Mutating a minibinder against a host attachment protein

The binder covers a mostly helical surface on a host attachment protein from Candidatus Paracaedibacteraceae. One stretch of this surface is rich in charged side chains, and its neighbor mixes hydrophobic and polar ones. The binder, an 87-residue miniprotein, meets it with three helices. All structures and binding changes here come from a computer model judging predicted interfaces, and none is measured.

Target sequence: MILLAVCDGATAKFFVKDARFTPLQHLASFSHTHELTHEHGRDKPGRGWSTAEHHAYEPTTDWHELQKEIFVREISSYILKNLKDKSFSKLYFISPAKLVKVFRAFLDQHMDTLHKNSLEIKEIHKDLTHLTTDEIESIIRKEEGWE

Starting binder: SELQELIDRIVLIAFMAVAEGAPPEKIQRKLERAKALVRRFKREGGTKEQAEELKRRLRAARRKYDDDELLVKFFAEMLRAIDKAFQ

Predicted complex (target, then binder):
């Protein structure tokens, strides 16, 4: 079973490929502006609604930088949860190279929880967040040699 | 755990700073924020044993990414800050 993380600095889409001949399935999507799902409202809460980390705001808070850090932390935690809860043999990072480094560094801090199932990590250093599920599946089939 | 959460935040702050190509002044602010997280961890009951584990993890990260001068410097500063907070 393969986990796909298709990310850029603003969006992340997760897919599962169960087997060669099963369709790629969308698992989840994230956006750092997702809490701004305010198409109809201006219900923007305080900048500290990100839980107990309110008190971590120190002398100069950059809200935009903090939102990006929260987003990356959420994505990284989601990856880790799936790798712990399910038996993936392979993880694809489909993301700009600099961002892949961040995710891999995060996973490195959790290596003892990931060693059980020998995970192969593959990287495609591109922003492909705009592609359809079918287009992403075609890329993975080519990468795996399943044409 | 609270220790693992602290490690994760420090690592993400450091790597995000490098990934975005932050200028020196922004890197310094990120470093001060990471140091503030360490001070808070100490105030909230962090132990010397936990501080030693945190340092061990950051030394390992510094060795793994020793080809990036900004990361090496960032982790070196964090190691000094941990020693100071737990002296």

Every mutation is in the binder. Each variant is made from and compared with the parent sequence, meaning the best design so far.

What do K26R and Y65F do, given that binder Lys26 in helix 2 forms a salt bridge with target Glu65, and binder Tyr65 in helix 3 hydrogen-bonds to target Asp108? The variant is predicted to bind more tightly and becomes the parent sequence. Arg26 keeps the salt bridge and adds packing, while Phe65 rests against target Lys101 and Ala105. Added nonpolar contact may outweigh the lost hydrogen bond, though neither mutation can be credited alone.

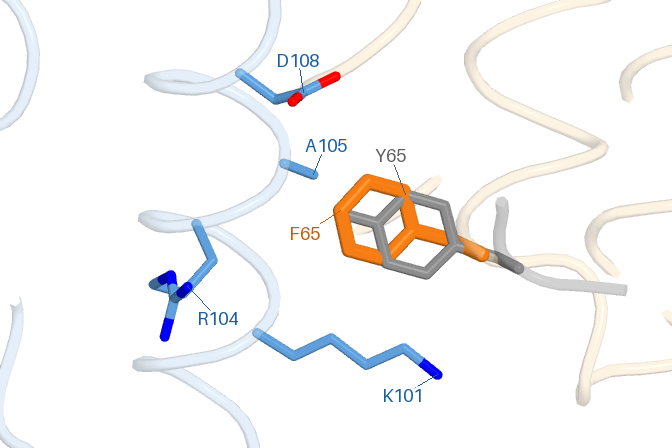
Y65F near target Lys101, Ala105 and Asp108, with the old side chain gray, the new one orange and target residues blue. In every panel, a dashed line is a polar contact in that particular model; the text goes by what most predictions agree on, which may be fewer bonds.

How do K30Y and K64N fare, when binder Lys30 pairs with target Glu65 and Glu69, and binder Lys64 with target Asp108? Predicted binding is much weaker. The model cannot place the binder reliably. Removing two positive charges that face acidic residues is a plausible cause, but either could matter more.

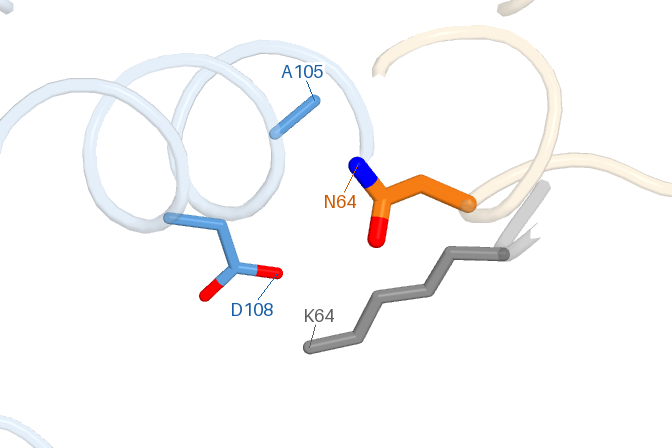
K64N beside target Ala105 and Asp108.

What follows from F15A and V18W in helix 1, where binder Phe15 lies against target Lys101, Val102 and Ala105, and binder Val18 makes no lasting contact? This pair is computed to be strongly favorable and is carried forward. Ala15 still touches Val102, and Trp18 lies against target Lys98 and Lys101. Lysine's long hydrocarbon stem suits an aromatic ring, and shrinking position 15 may make room for the tryptophan.

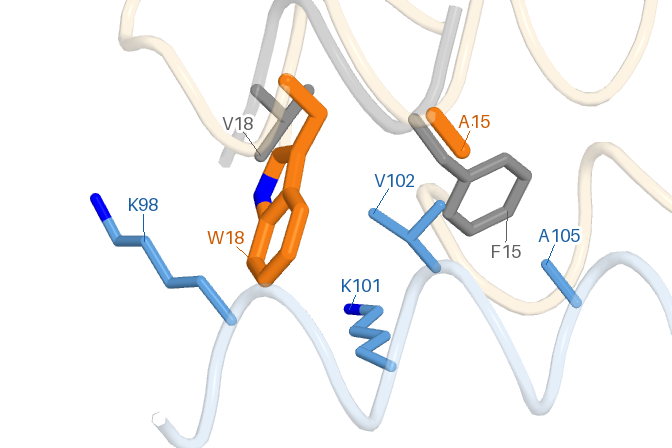
F15A and V18W with target Lys98, Lys101, Val102 and Ala105.

What about W18V and F65Y, which replace the binder rings touching target Lys98 and Lys101 (Trp18) and target Lys101 and Ala105 (Phe65)? The variant is predicted to bind far more weakly. Val18 has no stable partner, and Tyr65 only grazes Ala105. Ring packing around Lys101 appears valuable, although the two reversions are not separated.

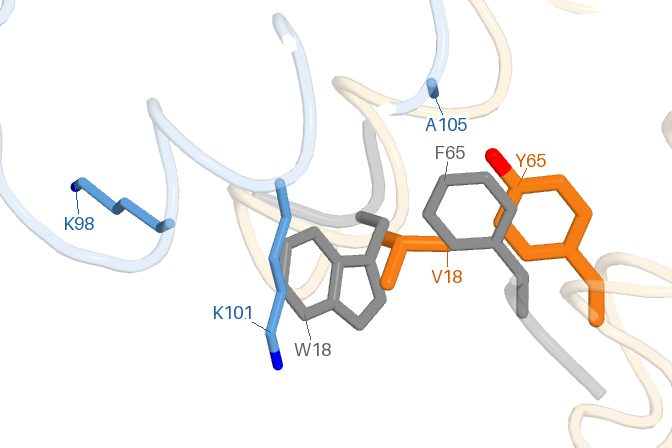
W18V and F65Y with target Lys98, Lys101 and Ala105.

How does the binder respond to R33E and K64Q? Its Arg33 touches target Leu66 and pairs with Glu69, while its Lys64 contacts the target's Lys101 backbone, Ala105 and Asp108. The change is computed to be very unfavorable. Gln64 keeps those partners, with a hydrogen bond replacing the Asp108 salt bridge, but Glu33 loses its hold on the target. Repulsion from Glu69 probably contributes.

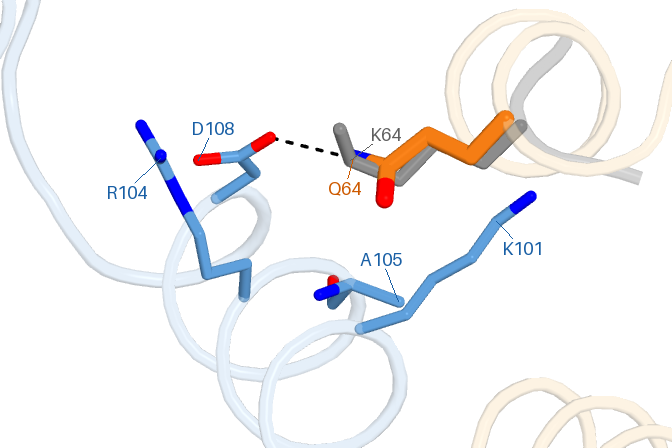
K64Q among target Lys101, Ala105 and Asp108.

Where do D8E and A15V lead, given that binder Asp8 touches target Phe106 and hydrogen-bonds to His110, and binder Ala15 sits against target Val102? Predicted binding is far weaker, and no trustworthy pose emerges. Both side chains grow, so crowding is possible, but position 15 once held phenylalanine and the cause remains unclear.

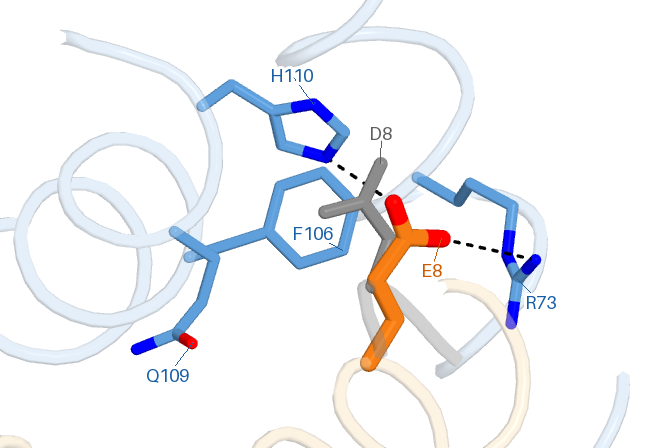
D8E near target Arg73, Phe106 and His110.

What happens with Q4S and V11F, when binder Gln4 leans on target His110 and binder Val11 on target Ala105 and Gln109? The variant is predicted to bind much more weakly. Its placement is uncertain. Serine may be too short to reach the histidine, or phenylalanine too large for the gap between helices.

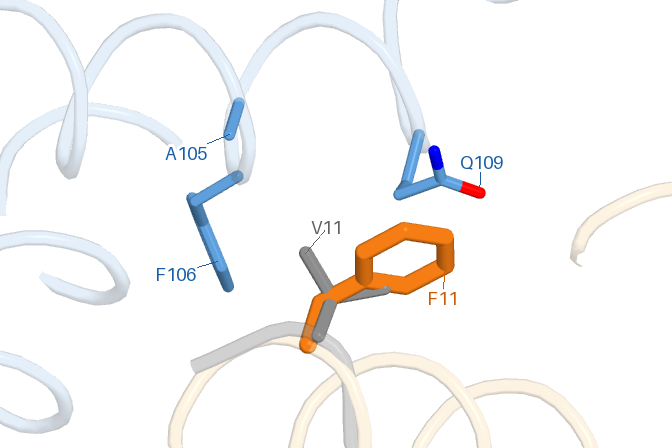
V11F near target Ala105, Phe106 and Gln109, with the variant laid onto the earlier design's pose.

What is the effect of R33K and K64M, replacing the binder residues that form salt bridges with target Glu69 and Asp108? Predicted binding is about unchanged, so the parent sequence stays. Lys33 retains the Glu69 bridge. Met64 gives up Asp108 but packs along target Lys101, Arg104 and Ala105, which suggests that nonpolar contact can stand in for that charge pair.

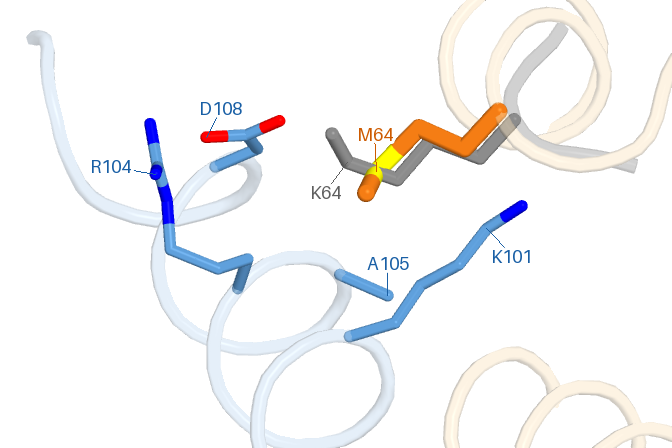
K64M among target Lys101, Arg104, Ala105 and Asp108.

And R33K with K64L, again replacing the binder's partners for target Glu69 and Asp108? This variant is predicted to bind more weakly. Lys33 keeps its salt bridge, and Leu64 keeps the hydrogen bond to the target's Lys101 backbone but packs only on Ala105. Since just position 64 differs from the previous variant, branched leucine seems to lack the reach of flexible methionine.

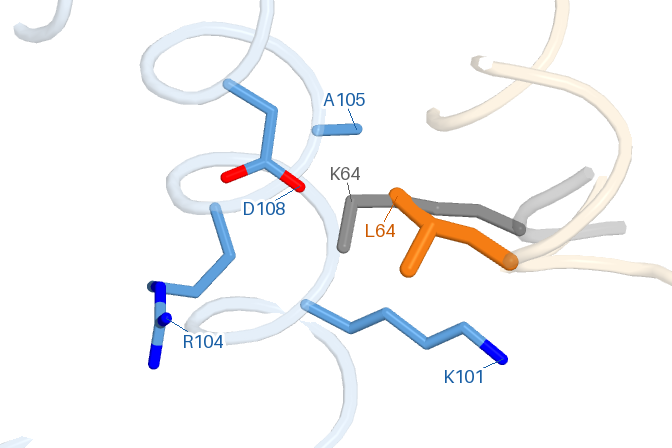
K64L among target Lys101, Arg104, Ala105 and Asp108.

How do Q4R and R26K compare with a parent sequence whose Gln4 rests on target His110 and whose Arg26 rests on target Glu65? They are computed to be highly unfavorable. Lys26 forms a salt bridge with Glu65, but Arg4 hardly meets His110, and binder Met16 loses target Glu69 and Val72. The cost may come from this wider loosening.

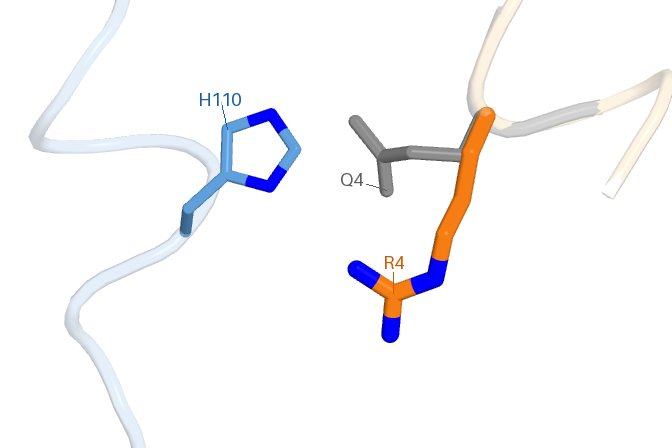
Q4R beside target His110, with the old binder laid onto the new pose.

What do A19D and R33Q bring, when binder Ala19 just brushes target Lys98 and Val102, and binder Arg33 contacts target Leu66 and Glu69? Predicted binding is much weaker, with no dependable pose. Aspartate may be costly to shield from water beside Val102, and neutral glutamine cannot form the Glu69 salt bridge.

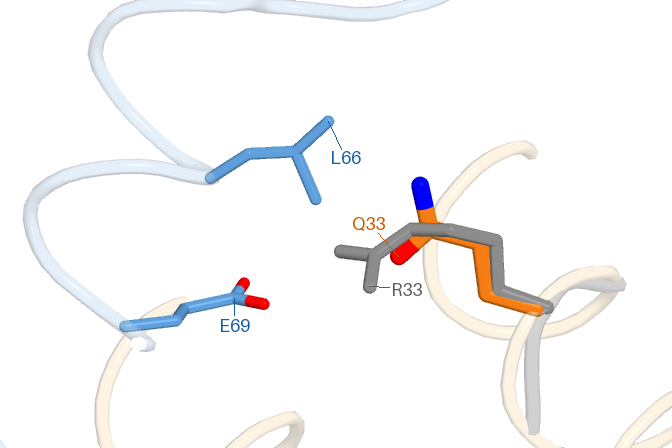
R33Q near target Leu66 and Glu69, with the variant laid onto the earlier design's pose.

What results from Q4R and K64S, given that binder Gln4 touches target His110 and binder Lys64 touches target Lys101, Ala105 and Asp108? The variant is predicted to bind more weakly. Arg4 packs on His110 and hydrogen-bonds to the target's Gln109 backbone, but Ser64 retains only the Lys101 backbone bond. Serine's short reach is a likely cost, and binder Arg57 also loses a hydrogen bond to Gln109.

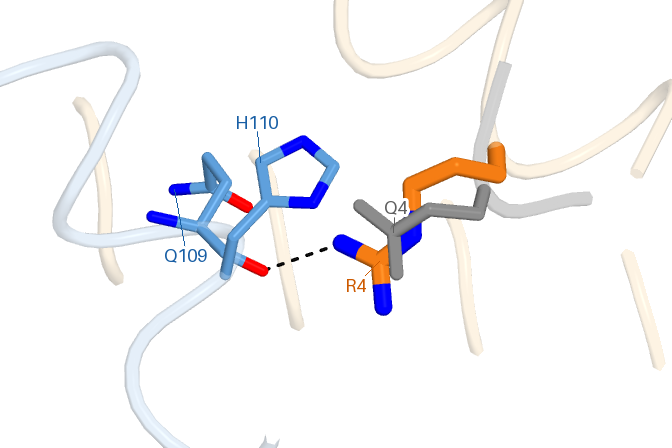
Q4R near target Gln109 and His110.

How do V11Y and L12M turn out, with binder Val11 against target Ala105 and Gln109, and binder Leu12 against target Arg73 and Phe106? The pair is computed to be strongly unfavorable, and the model finds no convincing arrangement. Both aromatic substitutions at position 11 share this result, hinting at limited room, though each comes with a second mutation.

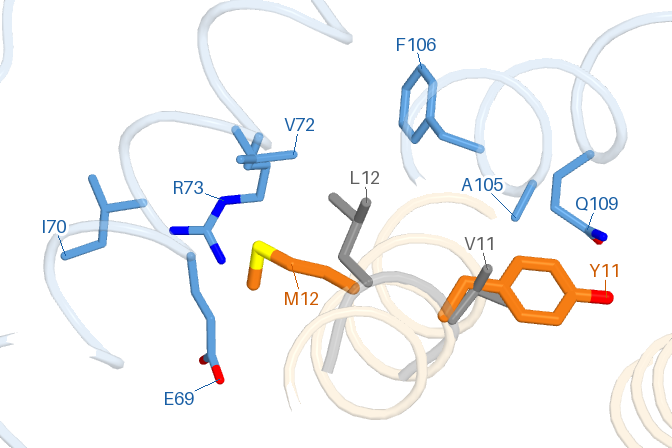
V11Y and L12M near target Arg73, Ala105, Phe106 and Gln109, with the variant laid onto the earlier design's pose.

What about R57K and K64E in helix 3, where binder Arg57 hydrogen-bonds to target Gln109 and binder Lys64 pairs with target Asp108? Predicted binding is far weaker. The complex cannot be modelled with confidence. Glu64 would probably repel Asp108, and lysine may not reproduce arginine's hydrogen bonds.

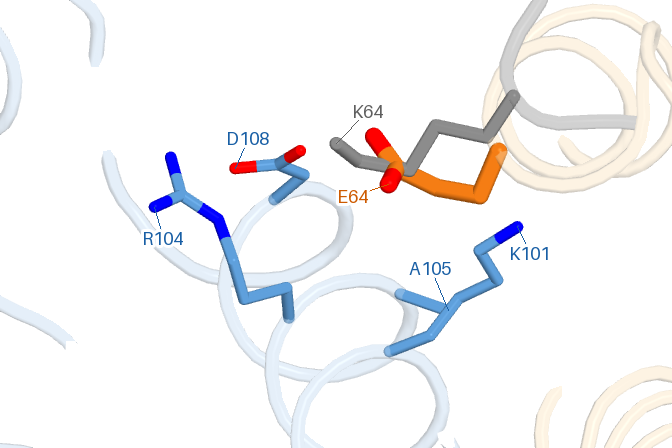
K64E among target Lys101, Arg104 and Asp108.

What do E5L and M16W do, when binder Glu5 has no regular partner and binder Met16 touches target Lys68, Glu69, Val72 and Val102? The variant is predicted to bind more tightly and becomes the parent sequence. Trp16 keeps those contacts, reaches target Leu99 and hydrogen-bonds to the Lys68 backbone. Leu5 packs on target Arg73, which now also pairs with binder Asp8. Tryptophan probably fills the space between the target helices better, but both mutations may contribute.

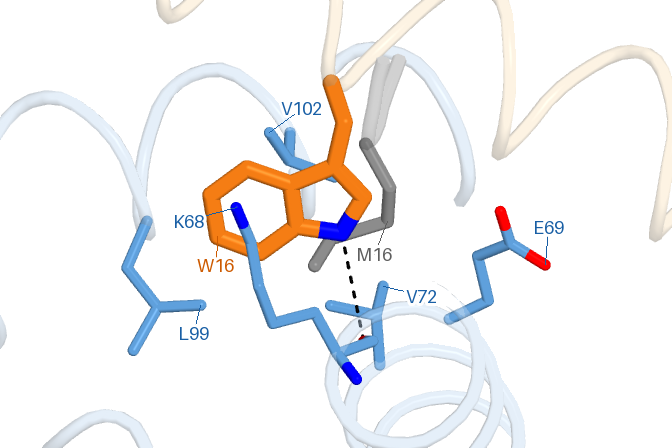
M16W among target Lys68, Glu69, Val72, Leu99 and Val102.

How do A19Y and R40I fare, given that binder Ala19 touches target Lys98 and binder Arg40 touches target Tyr57? They are computed to be unfavorable. Tyr19 spreads over target Lys98, Leu99 and Val102, but Ile40 loses Tyr57, and binder Leu5 and Leu12 slip off target Arg73. The larger ring may shift helix 1, gaining contact at one end while losing it at the other.

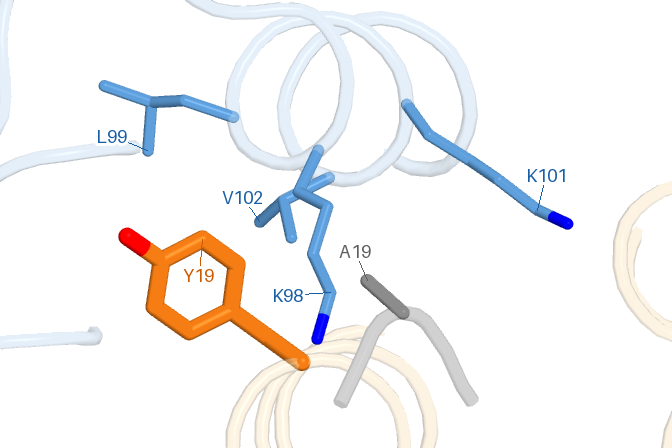
A19Y among target Lys98, Leu99 and Val102.

What follows from L12F and W16Q, when binder Leu12 contacts target Glu69, Val72, Arg73 and Phe106, and binder Trp16 lies between target Lys68, Val72, Leu99 and Val102? The variant is predicted to bind far more weakly. No reliable pose is found. Glutamine would cover less hydrophobic surface, and phenylalanine may overfill leucine's site.

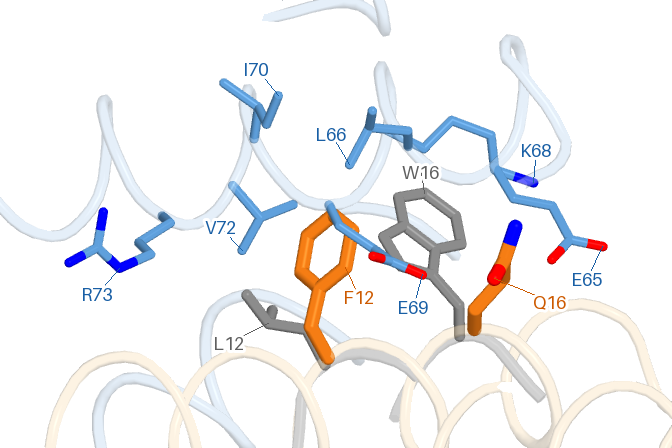
L12F and W16Q near target Lys68, Glu69, Val72 and Arg73, with the variant laid onto the earlier design's pose.

What is the effect of W16L and L37E, with binder Trp16 in that same site and binder Leu37 against target Glu58? Predicted binding is much weaker. Leu16 keeps target Lys68, Glu69 and Val102 but loses Val72, Leu99 and the backbone hydrogen bond. Glu37 makes no lasting contact. A poorly filled site and repulsion from Glu58 could each be responsible.

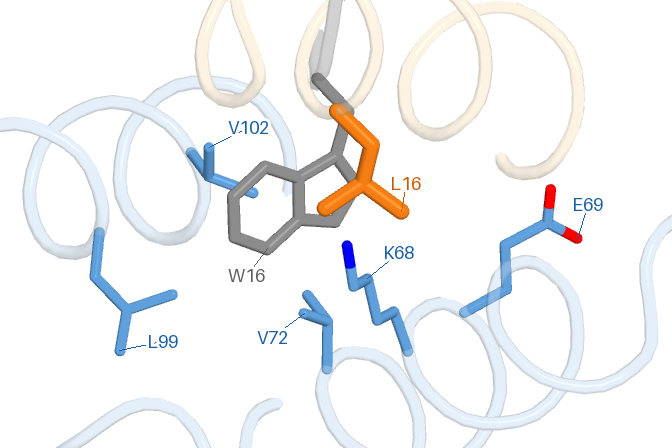
W16L among target Lys68, Glu69, Val72, Leu99 and Val102.

The best design overall carries E5L, F15A, M16W, V18W, K26R and Y65F. It is predicted to bind far more tightly than the starting binder, and its interface is modelled with confidence.

Final binder: SELQLLIDRIVLIAAWAWAEGAPPERIQRKLERAKALVRRFKREGGTKEQAEELKRRLRAARRKFDDDELLVKFFAEMLRAIDKAFQ

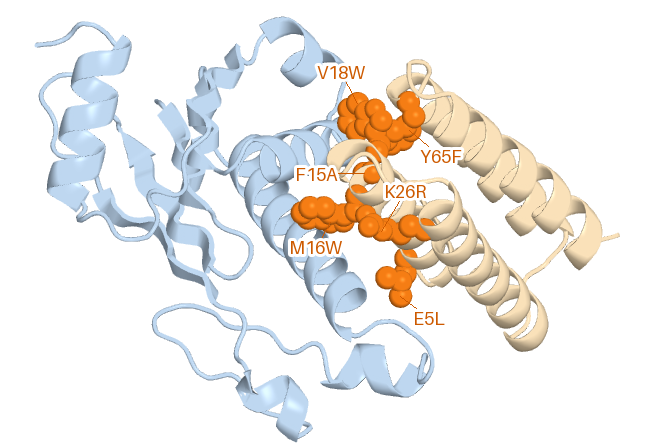
The whole final complex, with the target pale blue, the binder pale orange and side chains that differ from the start as orange spheres.

What does this target want from a binder? Allowing that every mutation is tested in a pair, the predictions favor a helix 1 that carries most of the packing. Binder Trp16 reaches target Val72, Leu99 and Val102, and binder Trp18 covers target Lys101, with alanines at 15 and 19 beside them. Medium-sized hydrophobic residues suit binder positions 5, 11 and 12, facing target Arg73, Gln109 and Phe106, while binder Gln4 and Asp8 meet target His110.

On helix 2, the predictions favor positive charge at binder positions 30 and 33, opposite target Glu65 and Glu69. On helix 3, they favor Phe65 against target Ala105 and a long, flexible lysine or methionine at 64, even without a salt bridge to target Asp108. They argue against acidic residues facing the target's acids, aromatic rings at binder position 11, a short side chain at 64, and smaller replacements for either tryptophan.